The target was the PTS EIIA type-4 domain-containing protein from Sulfobacillus.

Target sequence: MTGILLVSHSKQLAEGLAQLLHGVAGEDLLIETVGGMKTLGVDATMVLEGVDDLTDLGCTTILIFGDLGSAFLAAETARDLMQGSVDIRVVDAPFVEGSLAACMVLSMGSSAEEAITAAEEAYQIRKR

Starting antibody Fv, with heavy (HC) and light (LC) chains each numbered sequentially: VH: DVQLQESGPGLVKPSQSLSLTCTVTGYSIDSDRPLNWIRQFPGNELEWMGYIDSDGDTYYNPSLKSRISITRDTSKNQFFLQLNPVTTEDTATYYCARTAGILSLFLYWGQGTLVTVSA VL: DIKMTQSPSLMSASPGEKVTMTCSASSSIGSVYWYQQKPRSSPKPWIYLTSNLVSGVPARFSGSGSGTSYSLTISSMEAEDAATYYCQQGSSYPPTFGAGTKLEIK

Backbone model:
């Protein structure tokens, strides 16, 4: 099973995105969030907590999306600490448009690789 | 690994206060998941009692709101239940539990502690 | 509060039988969660978002339903499946649980 982990400096931003993704791509998608509550920010420990929750929920592949570059660094650090024990993919994609593209592909039953490709291609799509 | 463990007196007299501690290991209670108390009555009915969130804000079951208090000590990685006053109807096994992230699923549970309210 | 009603309260099944238990909500909800509890143990998360199995749950378990009507199914009963099963809603506060279905092995 493929899960989505939304990593944000703001937990409220990640939760708002999760609500959007469930509303558009399906309520049965497994999406989790990590992010700062009292103090903004995110670190590798928080990412590992989200990875552990998704693994306990039955995920074998986890796609991670980050809101800013330091969220990507935290996610990459968490992936490296796991040493390949879980298939973790830190996806270089826009936070909103990329995660939406990935979720749409997953909801159709396509592979994690196809979801990653769709998410990465979101950088090429302009709103105007 | 996330582990929760309840502790406190197993016997409390009616009209007194029930006080329980949940000790958390493998997870910082300052992190972004809410921390809950749930009880199970002798007839096996489960009741959610309330939670404390990562900001220290509390949310209680309306059935208990005048009697319940949930607090925490982040330096000890513990959170607490106080129920005051108690009656024999508060006899139950008390669990602390943590939800998954955005899911309302109670993913991690303590082992539970039986509290008997008896004269 | 949303009341969760489980049926039956007690049932028995022989090894290999298909088991179905139900959970109904007093008003429409988006999904249910299921827990398995054995004597002297805490509830264990079992099924989330109606149909997804928690890690380690045997594939013979499945969940389904929508609105006010939900079910848990065991395709082929095994002795280790004897337990009490609870449904729970989290769509409205307070979260509420069903009274449980106790499943025994014949």
């Amino acid at each position: 099973m493929t899960g989505i982990l939304l990593v944000s400096h703001s937990k409220q931003l990640a939760e708002g995105l999760a609500q959007l993704l469930h509303g558009v791509a399906g309520e049965d998608l497994l999406i989790e969030t990590v992010g700062g509550m009292k103090t903004l920010g995110v670190d590798a420990t928080m990412v590992l907590e989200g990875v552990d929750d998704l693994t306990d929920l039955g995920c074998t592949t986890i796609l991670i999306f980050g809101d800013l570059g330091s969220a990507f660094l935290a996610a990459e650090t968490a992936r490296d600490l796991m040493q390949g024990s879980v298939d973790i993919r830190v996806v270089d994609a826009p936070f909103v448009e990329g995660s939406l593209a990935a979720c749409m592909v997953l909801s159709m039953g396509s592979s994690a690789e196809e979801a990653i490709t769709a998410a990465e291609e979101a950088y090429q799509i302009r709103k105007r | 690994d996330v582990q929760l463990q309840e502790s406190g007196p197993g016997l409390v007299k009616p009209s007194q206060s029930l006080s329980l501690t949940c000790t958390v290991t493998g997870y910082s209670i300052d992190s972004d998941r809410p921390l809950n108390w749930i009880r199970q009555f002798p007839g096996n009915e489960l009741e959610w009692m309330g939670y404390i969130d990562s900001d220290g804000d509390t949310y209680y079951n309306p059935s208990l709101k005048s009697r319940i208090s949930i607090t925490r000590d982040t330096s000890k990685n513990q959170f607490f239940l106080q129920l005051n006053p108690v009656t024999t109807e508060d006899t139950a096994t008390y669990y602390c539990a943590r939800t998954a992230g955005i899911l309302s699923l109670f993913l991690y549970w303590g082992q539970g502690t039986l509290v008997t309210v008896s004269a | 509060d949303i009341k969760m009603t489980q049926s039956p309260s007690l049932m028995s099944a022989s090894p290999g039988e298909k088991v179905t238990m139900t959970c109904s909500a007093s008003s429409s909800i988006g999904s249910v969660y299921w827990y398995q509890q054995k004597p002297r143990s805490s509830p264990k998360p079992w099924i989330y978002l109606t149909s997804n199995l928690v890690s380690g749950v045997p594939a013979r378990f499945s969940g389904s339903g929508s609105g006010t009507s939900y079910s848990l199914t065991i395709s082929s009963m095994e002795a280790e499946d004897a337990a009490t099963y609870y449904c729970q809603q989290g769509s409205s506060y307070p979260p509420t649980f069903g009274a449980g279905t106790k499943l025994e092995i014949k």

All structures and binding changes were computed, not measured.

## Trial 1: HC 101 and 102

Put simply, HC G101→S and I102→T in CDR-H3 were predicted to make the binder hold the target more tightly. Both positions already hydrogen-bonded to target E32 through their backbones. S101 added hydrogen bonds to target E32 and T33, while T102 traded packing on target E15, I31 and T33 for bonds to E32 and the I31 backbone. Small hydroxyl side chains appeared to suit the polar groups along this strand. Both mutations were carried forward.

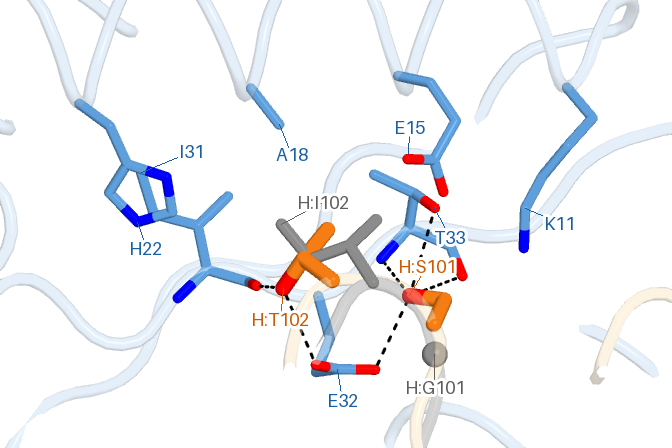
HC G101→S and I102→T near target I31, E32 and T33, with old side chains gray, new ones orange and target residues blue. Only one of the repeated predictions is pictured each time, with dashes for its possible hydrogen bonds; the text goes by what most predictions agree on, which may be fewer bonds.

## Trial 2: HC 55 and 108

The variant with HC D55→G and Y108→T showed much poorer predicted binding and was dropped. In CDR-H2, D55 had touched target M37 and hydrogen-bonded to the K38 backbone. In CDR-H3, Y108 had bonded to target D53 and D56. Glycine has no side chain and threonine lacks tyrosine's reach, but the variant could not be placed reliably, so its contacts were unknown.

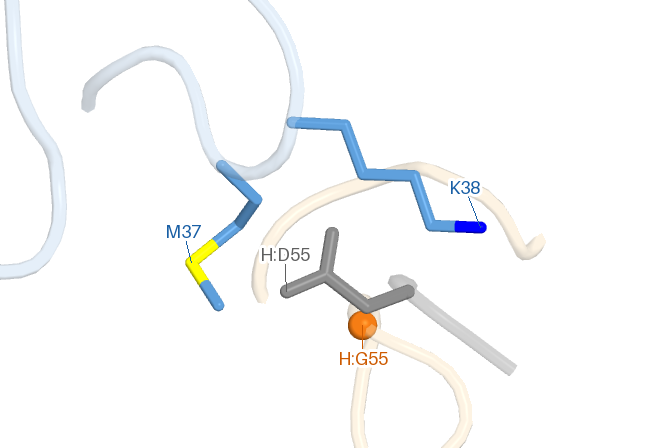
HC D55→G beside target M37 and K38.

## Trial 3: HC 100 and LC 52

Predicted binding after HC A100→T and LC N52→K was better than that of the best design so far. In CDR-H3, A100 had only grazed target E32 and D53, whereas threonine packed against both and hydrogen-bonded to E32. In CDR-L2, the longer lysine kept asparagine's contact with target M1 and also reached D28, bonding to its backbone. Either change could have contributed, and both were kept.

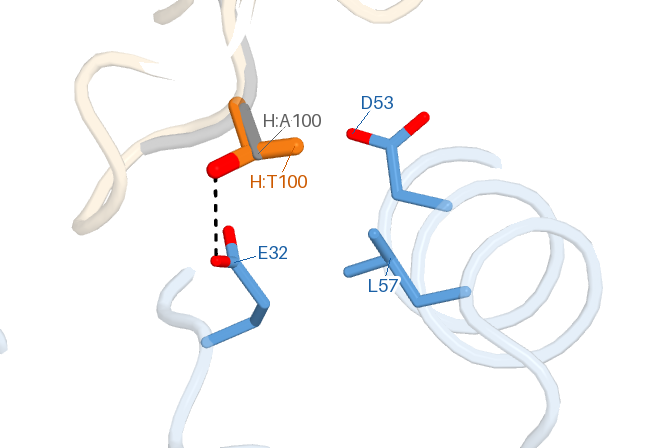
HC A100→T with target E32, D53 and L57.

## Trial 4: HC 107 and LC 52

Following HC L107→P and LC K52→R, the binder was predicted to bind far more weakly. L107 had rested against target D53 and D56, and K52 against target M1 and D28. Proline may have distorted CDR-H3 by restricting its backbone, but no dependable model of the complex emerged to test this. Neither mutation was retained.

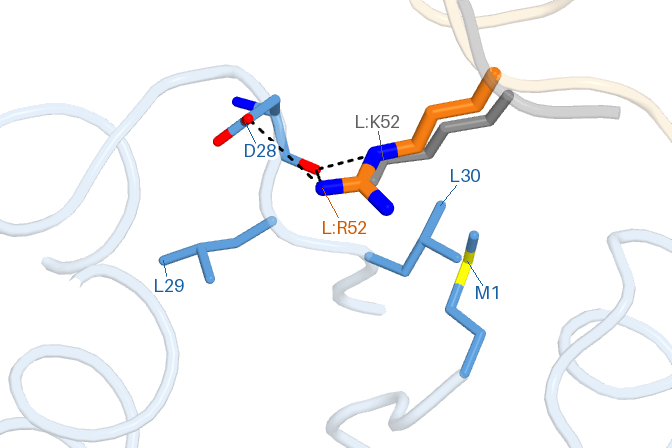
LC K52→R near target M1, D28, L29 and L30.

## Trial 5: LC 48 and 49

With LC Y48→H and L49→V in place, computed binding was about the same as for the best design so far. At framework position 48, histidine preserved tyrosine's packing on target L30 and L57 and its hydrogen bond to the L57 backbone, suggesting that another polar ring could serve. Valine gave up only faint contacts with target E27, D28 and L29. The pair was not adopted.

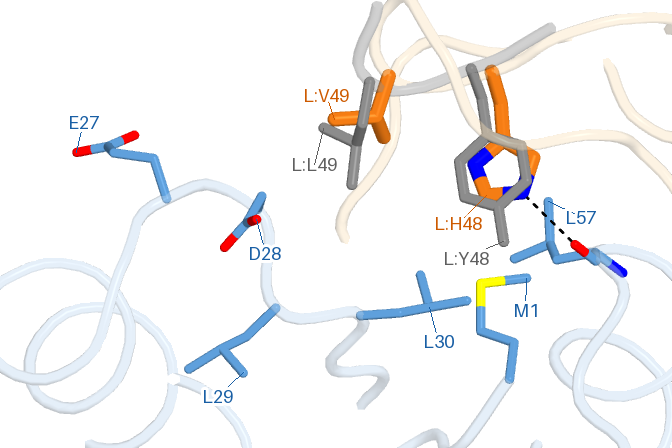
LC Y48→H and L49→V near target E27, D28, L29, L30 and L57.

## Trial 6: HC 28, 54 and 103, LC 49

Together, HC S28→G, S54→N and L103→I and LC L49→I strongly disfavored predicted binding and were discarded. HC N54 still touched target M37, and HC I103 still touched target L57. HC G28 and LC I49 lost only marginal contacts, with target E49 and L29 respectively. These small differences did not explain the large decline.

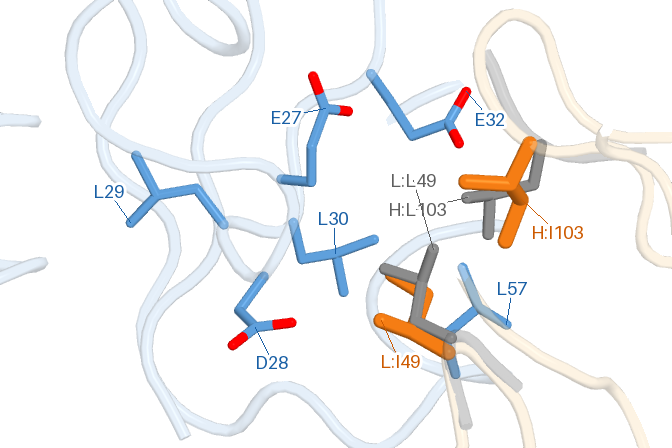
HC L103→I and LC L49→I near target E27, D28, L30 and L57.

## Trial 7: HC 102 and LC 54

HC T102→A and LC V54→T were predicted to loosen the binder's hold and were not kept. Alanine bonded to target E32 through its backbone but lacked threonine's side-chain bonds to E32 and the I31 backbone. Neighboring HC S101 also lost a bond to E32, though it gained one to target K11. LC position 54 remained peripheral, so the missing hydroxyl was the likelier cause.

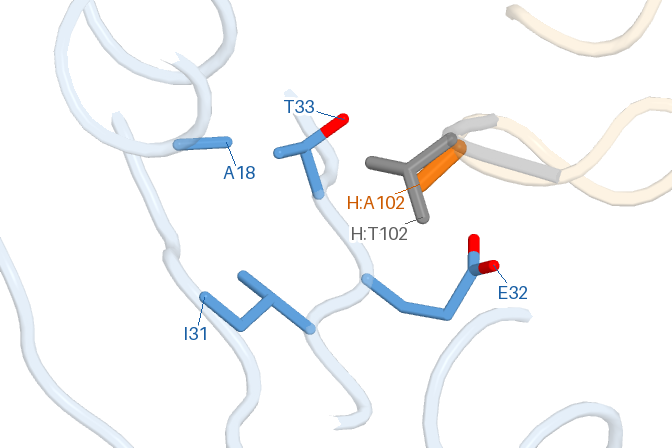
HC T102→A beside target I31, E32 and T33.

## Trial 8: HC 31, 32 and 103, LC 48

The variant with HC S31→D, D32→T and L103→I and LC Y48→P showed much poorer predicted binding and was set aside. In CDR-H1, D31 replaced a hydrogen bond to target E49 with a nearby like charge. T32 still touched target K11 but lost hydrogen bonds to it and to the G35 backbone. HC I103 and LC P48 only brushed target L57, and the bond to its backbone disappeared. Repulsion and lost contacts were both plausible causes.

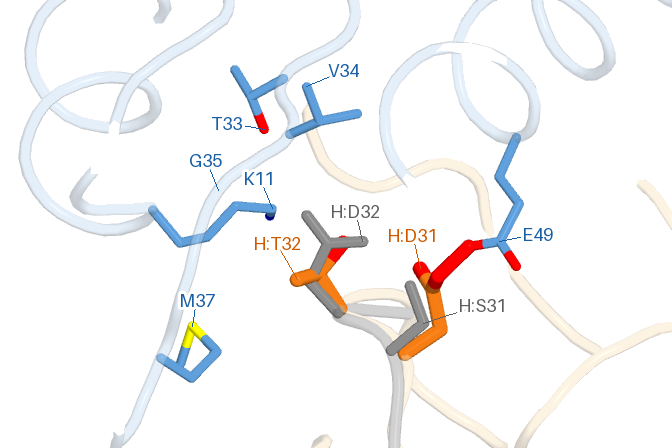
HC S31→D and D32→T near target K11, G35, M37 and E49.

## Trial 9: HC 54, 101 and 103, LC 55

Predicted binding after HC S54→R, S101→L and L103→I and LC S55→Q was far worse than that of the best design so far. HC L101 packed on target L30 and L57 but could not form serine's side-chain bonds to E32 and T33, and HC I103 lost hold of target L57. HC R54 kept its contact with target M37, while LC Q55 stayed on target D56 and reached G58. The new packing apparently did not offset the losses, and none of the mutations was kept.

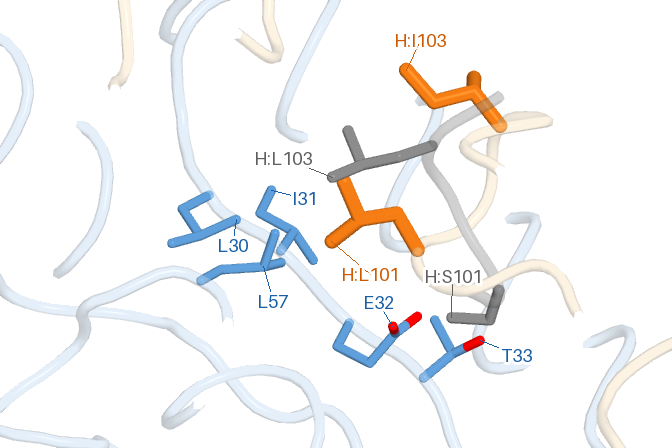
HC S101→L and L103→I near target L30, E32, T33 and L57.

## Trial 10: HC 32, 33 and 98, LC 53

Following HC D32→V, R33→Y and R98→H and LC L53→F, the binder was predicted to bind far more weakly. HC R33 had formed salt bridges with target E32 and D53, and HC R98 with D53. HC D32 had bonded to target K11 and G35, while LC L53 was peripheral. Removing positive charge opposite an acidic surface was a plausible cause, although the variant's position on the target was uncertain. It was dropped.

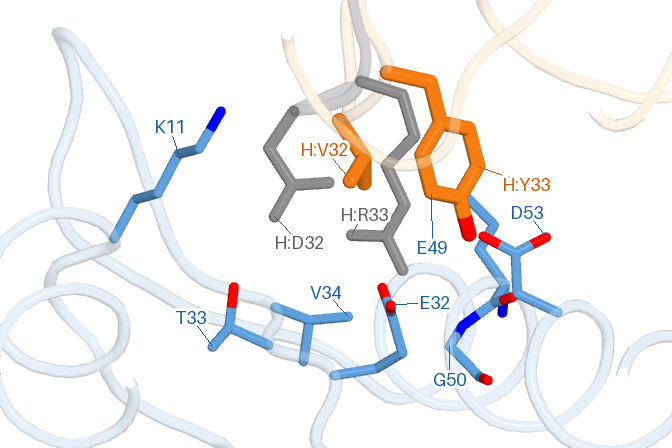
HC R33→Y and D32→V near target K11, E32 and D53, with the variant laid onto the earlier design's pose.

## Trial 11: HC 100 and 101

With HC T100→A and S101→A in place, computed binding was much weaker than for the best design so far, which was retained. Removing these hydroxyls eliminated their hydrogen bonds to target E32 and T33. The unchanged HC T102 also lost bonds to target E32 and the I31 backbone, suggesting that these adjacent loop residues supported one another.

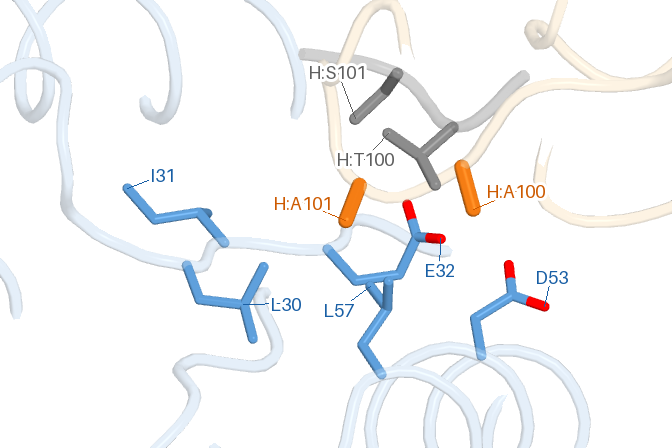
HC T100→A and S101→A near target I31, E32 and D53, with the old binder laid onto the new pose.

## Trial 12: HC 32 and 35, LC 30 and 91

Together, HC D32→N and L35→Y and LC G30→S and S91→D favored predicted binding, and all were carried forward. HC D32 had bonded to target K11 and G35 but sat near the like charge of E49. Neutral asparagine removed that repulsion, still touched K11 and hydrogen-bonded to target T33 instead. HC Y35 only grazed target E49, and neither LC position made steady contact. N32 was the most visible change, but indirect effects of the others could not be excluded.

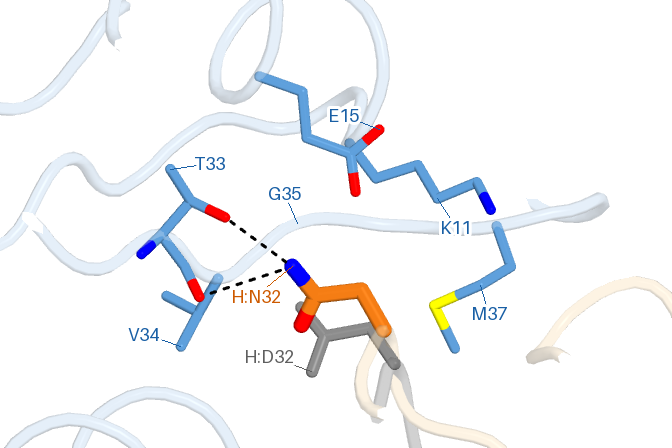
HC D32→N near target K11, T33, G35 and M37.

## Trial 13: HC 101 and 107

HC S101→H and L107→G were predicted to make the binder hold the target much less tightly and were discarded. Histidine bonded to target E15 in place of E32 and T33, and glycine lost leucine's packing on target D53 and L57. HC N32 also shifted away from target T33. The ring was probably too bulky to sit against the strand as serine had.

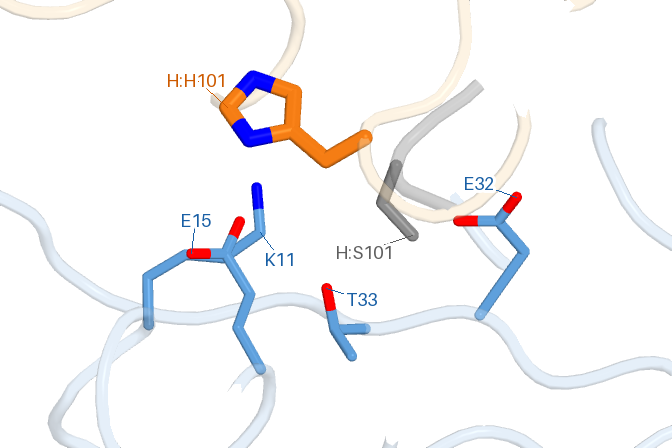
HC S101→H near target E15, E32 and T33.

## Trial 14: HC 32, 100, 102 and 103

The variant with HC N32→D, T100→L, T102→S and L103→I showed poorer predicted binding and was not kept. D32 formed a salt bridge with target K11 but lost the bonds to T33 and again approached the negative E49. L100 packed more widely, on target E32, D53 and L57, but could not hydrogen-bond to E32. S102 preserved threonine's hydrogen bonds, while I103 touched target L57 only lightly. No single cause could be isolated.

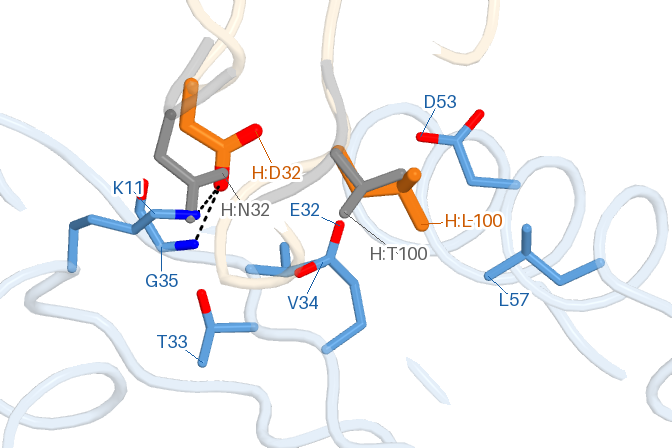
HC N32→D and T100→L near target K11, E32, T33, D53 and L57.

## Trial 15: HC 108 and LC 48

Predicted binding after HC Y108→F and LC Y48→M was far worse than that of the best design so far. Phenylalanine still packed on target D56 but lost the hydrogen bonds to D53 and D56. Methionine still packed on target L30 and L57 but lost the bond to the L57 backbone. Packing alone seemed insufficient at one or both positions, and both tyrosines were retained.

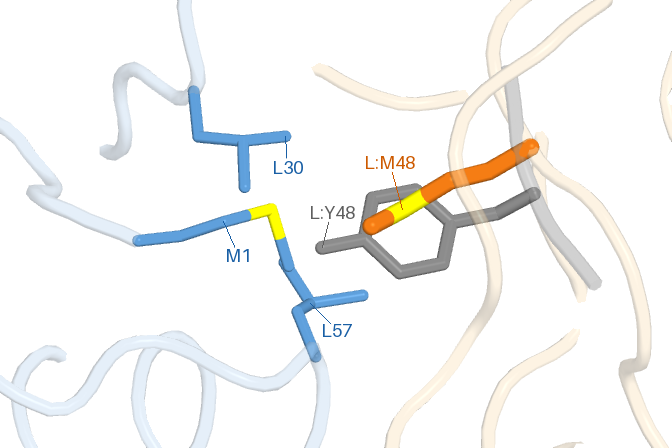
LC Y48→M with target M1, L30 and L57.

## Final design and target preferences

The best design came from trial 12 and was predicted to bind far better than the start. It carried HC D32→N, L35→Y, A100→T, G101→S and I102→T, with LC G30→S, N52→K and S91→D.

Final sequence: VH: DVQLQESGPGLVKPSQSLSLTCTVTGYSIDSNRPYNWIRQFPGNELEWMGYIDSDGDTYYNPSLKSRISITRDTSKNQFFLQLNPVTTEDTATYYCARTTSTLSLFLYWGQGTLVTVSA VL: DIKMTQSPSLMSASPGEKVTMTCSASSSISSVYWYQQKPRSSPKPWIYLTSKLVSGVPARFSGSGSGTSYSLTISSMEAEDAATYYCQQGDSYPPTFGAGTKLEIK

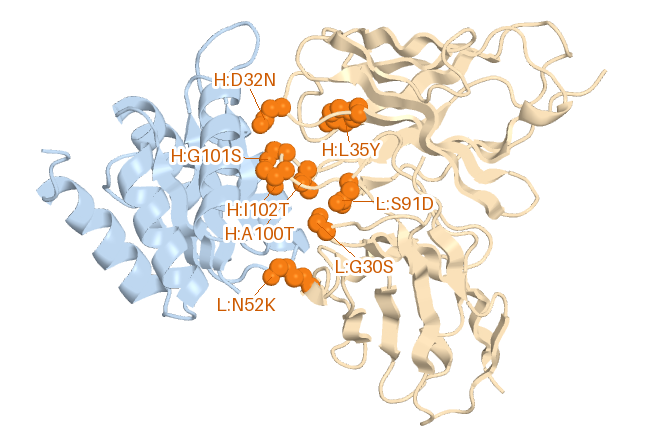
The final complex, with the target pale blue, the binder pale orange and side chains that differ from the start as orange spheres.

Because mutations were tested in groups, the preferences at individual positions were inferred. The predictions favored small hydroxyl side chains at HC 100–102, bonding to the target strand at I31, E32 and T33, with neutral asparagine at HC 32 also engaging T33. They favored keeping HC R33 and R98 opposite the acidic target residues E32, E49 and D53, and HC Y108 bonded to target D53 and D56. Around target L30 and L57, they favored leucines at HC 103 and 107 and a hydrogen-bonding ring, tyrosine or histidine, at LC 48. Lysine at LC 52 usefully reached target D28.

The predictions argued against bulky residues at HC 101, removal of the hydroxyls at HC 100–102, negative charge near target E49, and proline at HC 107 or LC 48. Every variant containing HC L103→I also fared worse. Overall, they disfavored trading hydrogen bonds for hydrophobic packing on this acidic surface.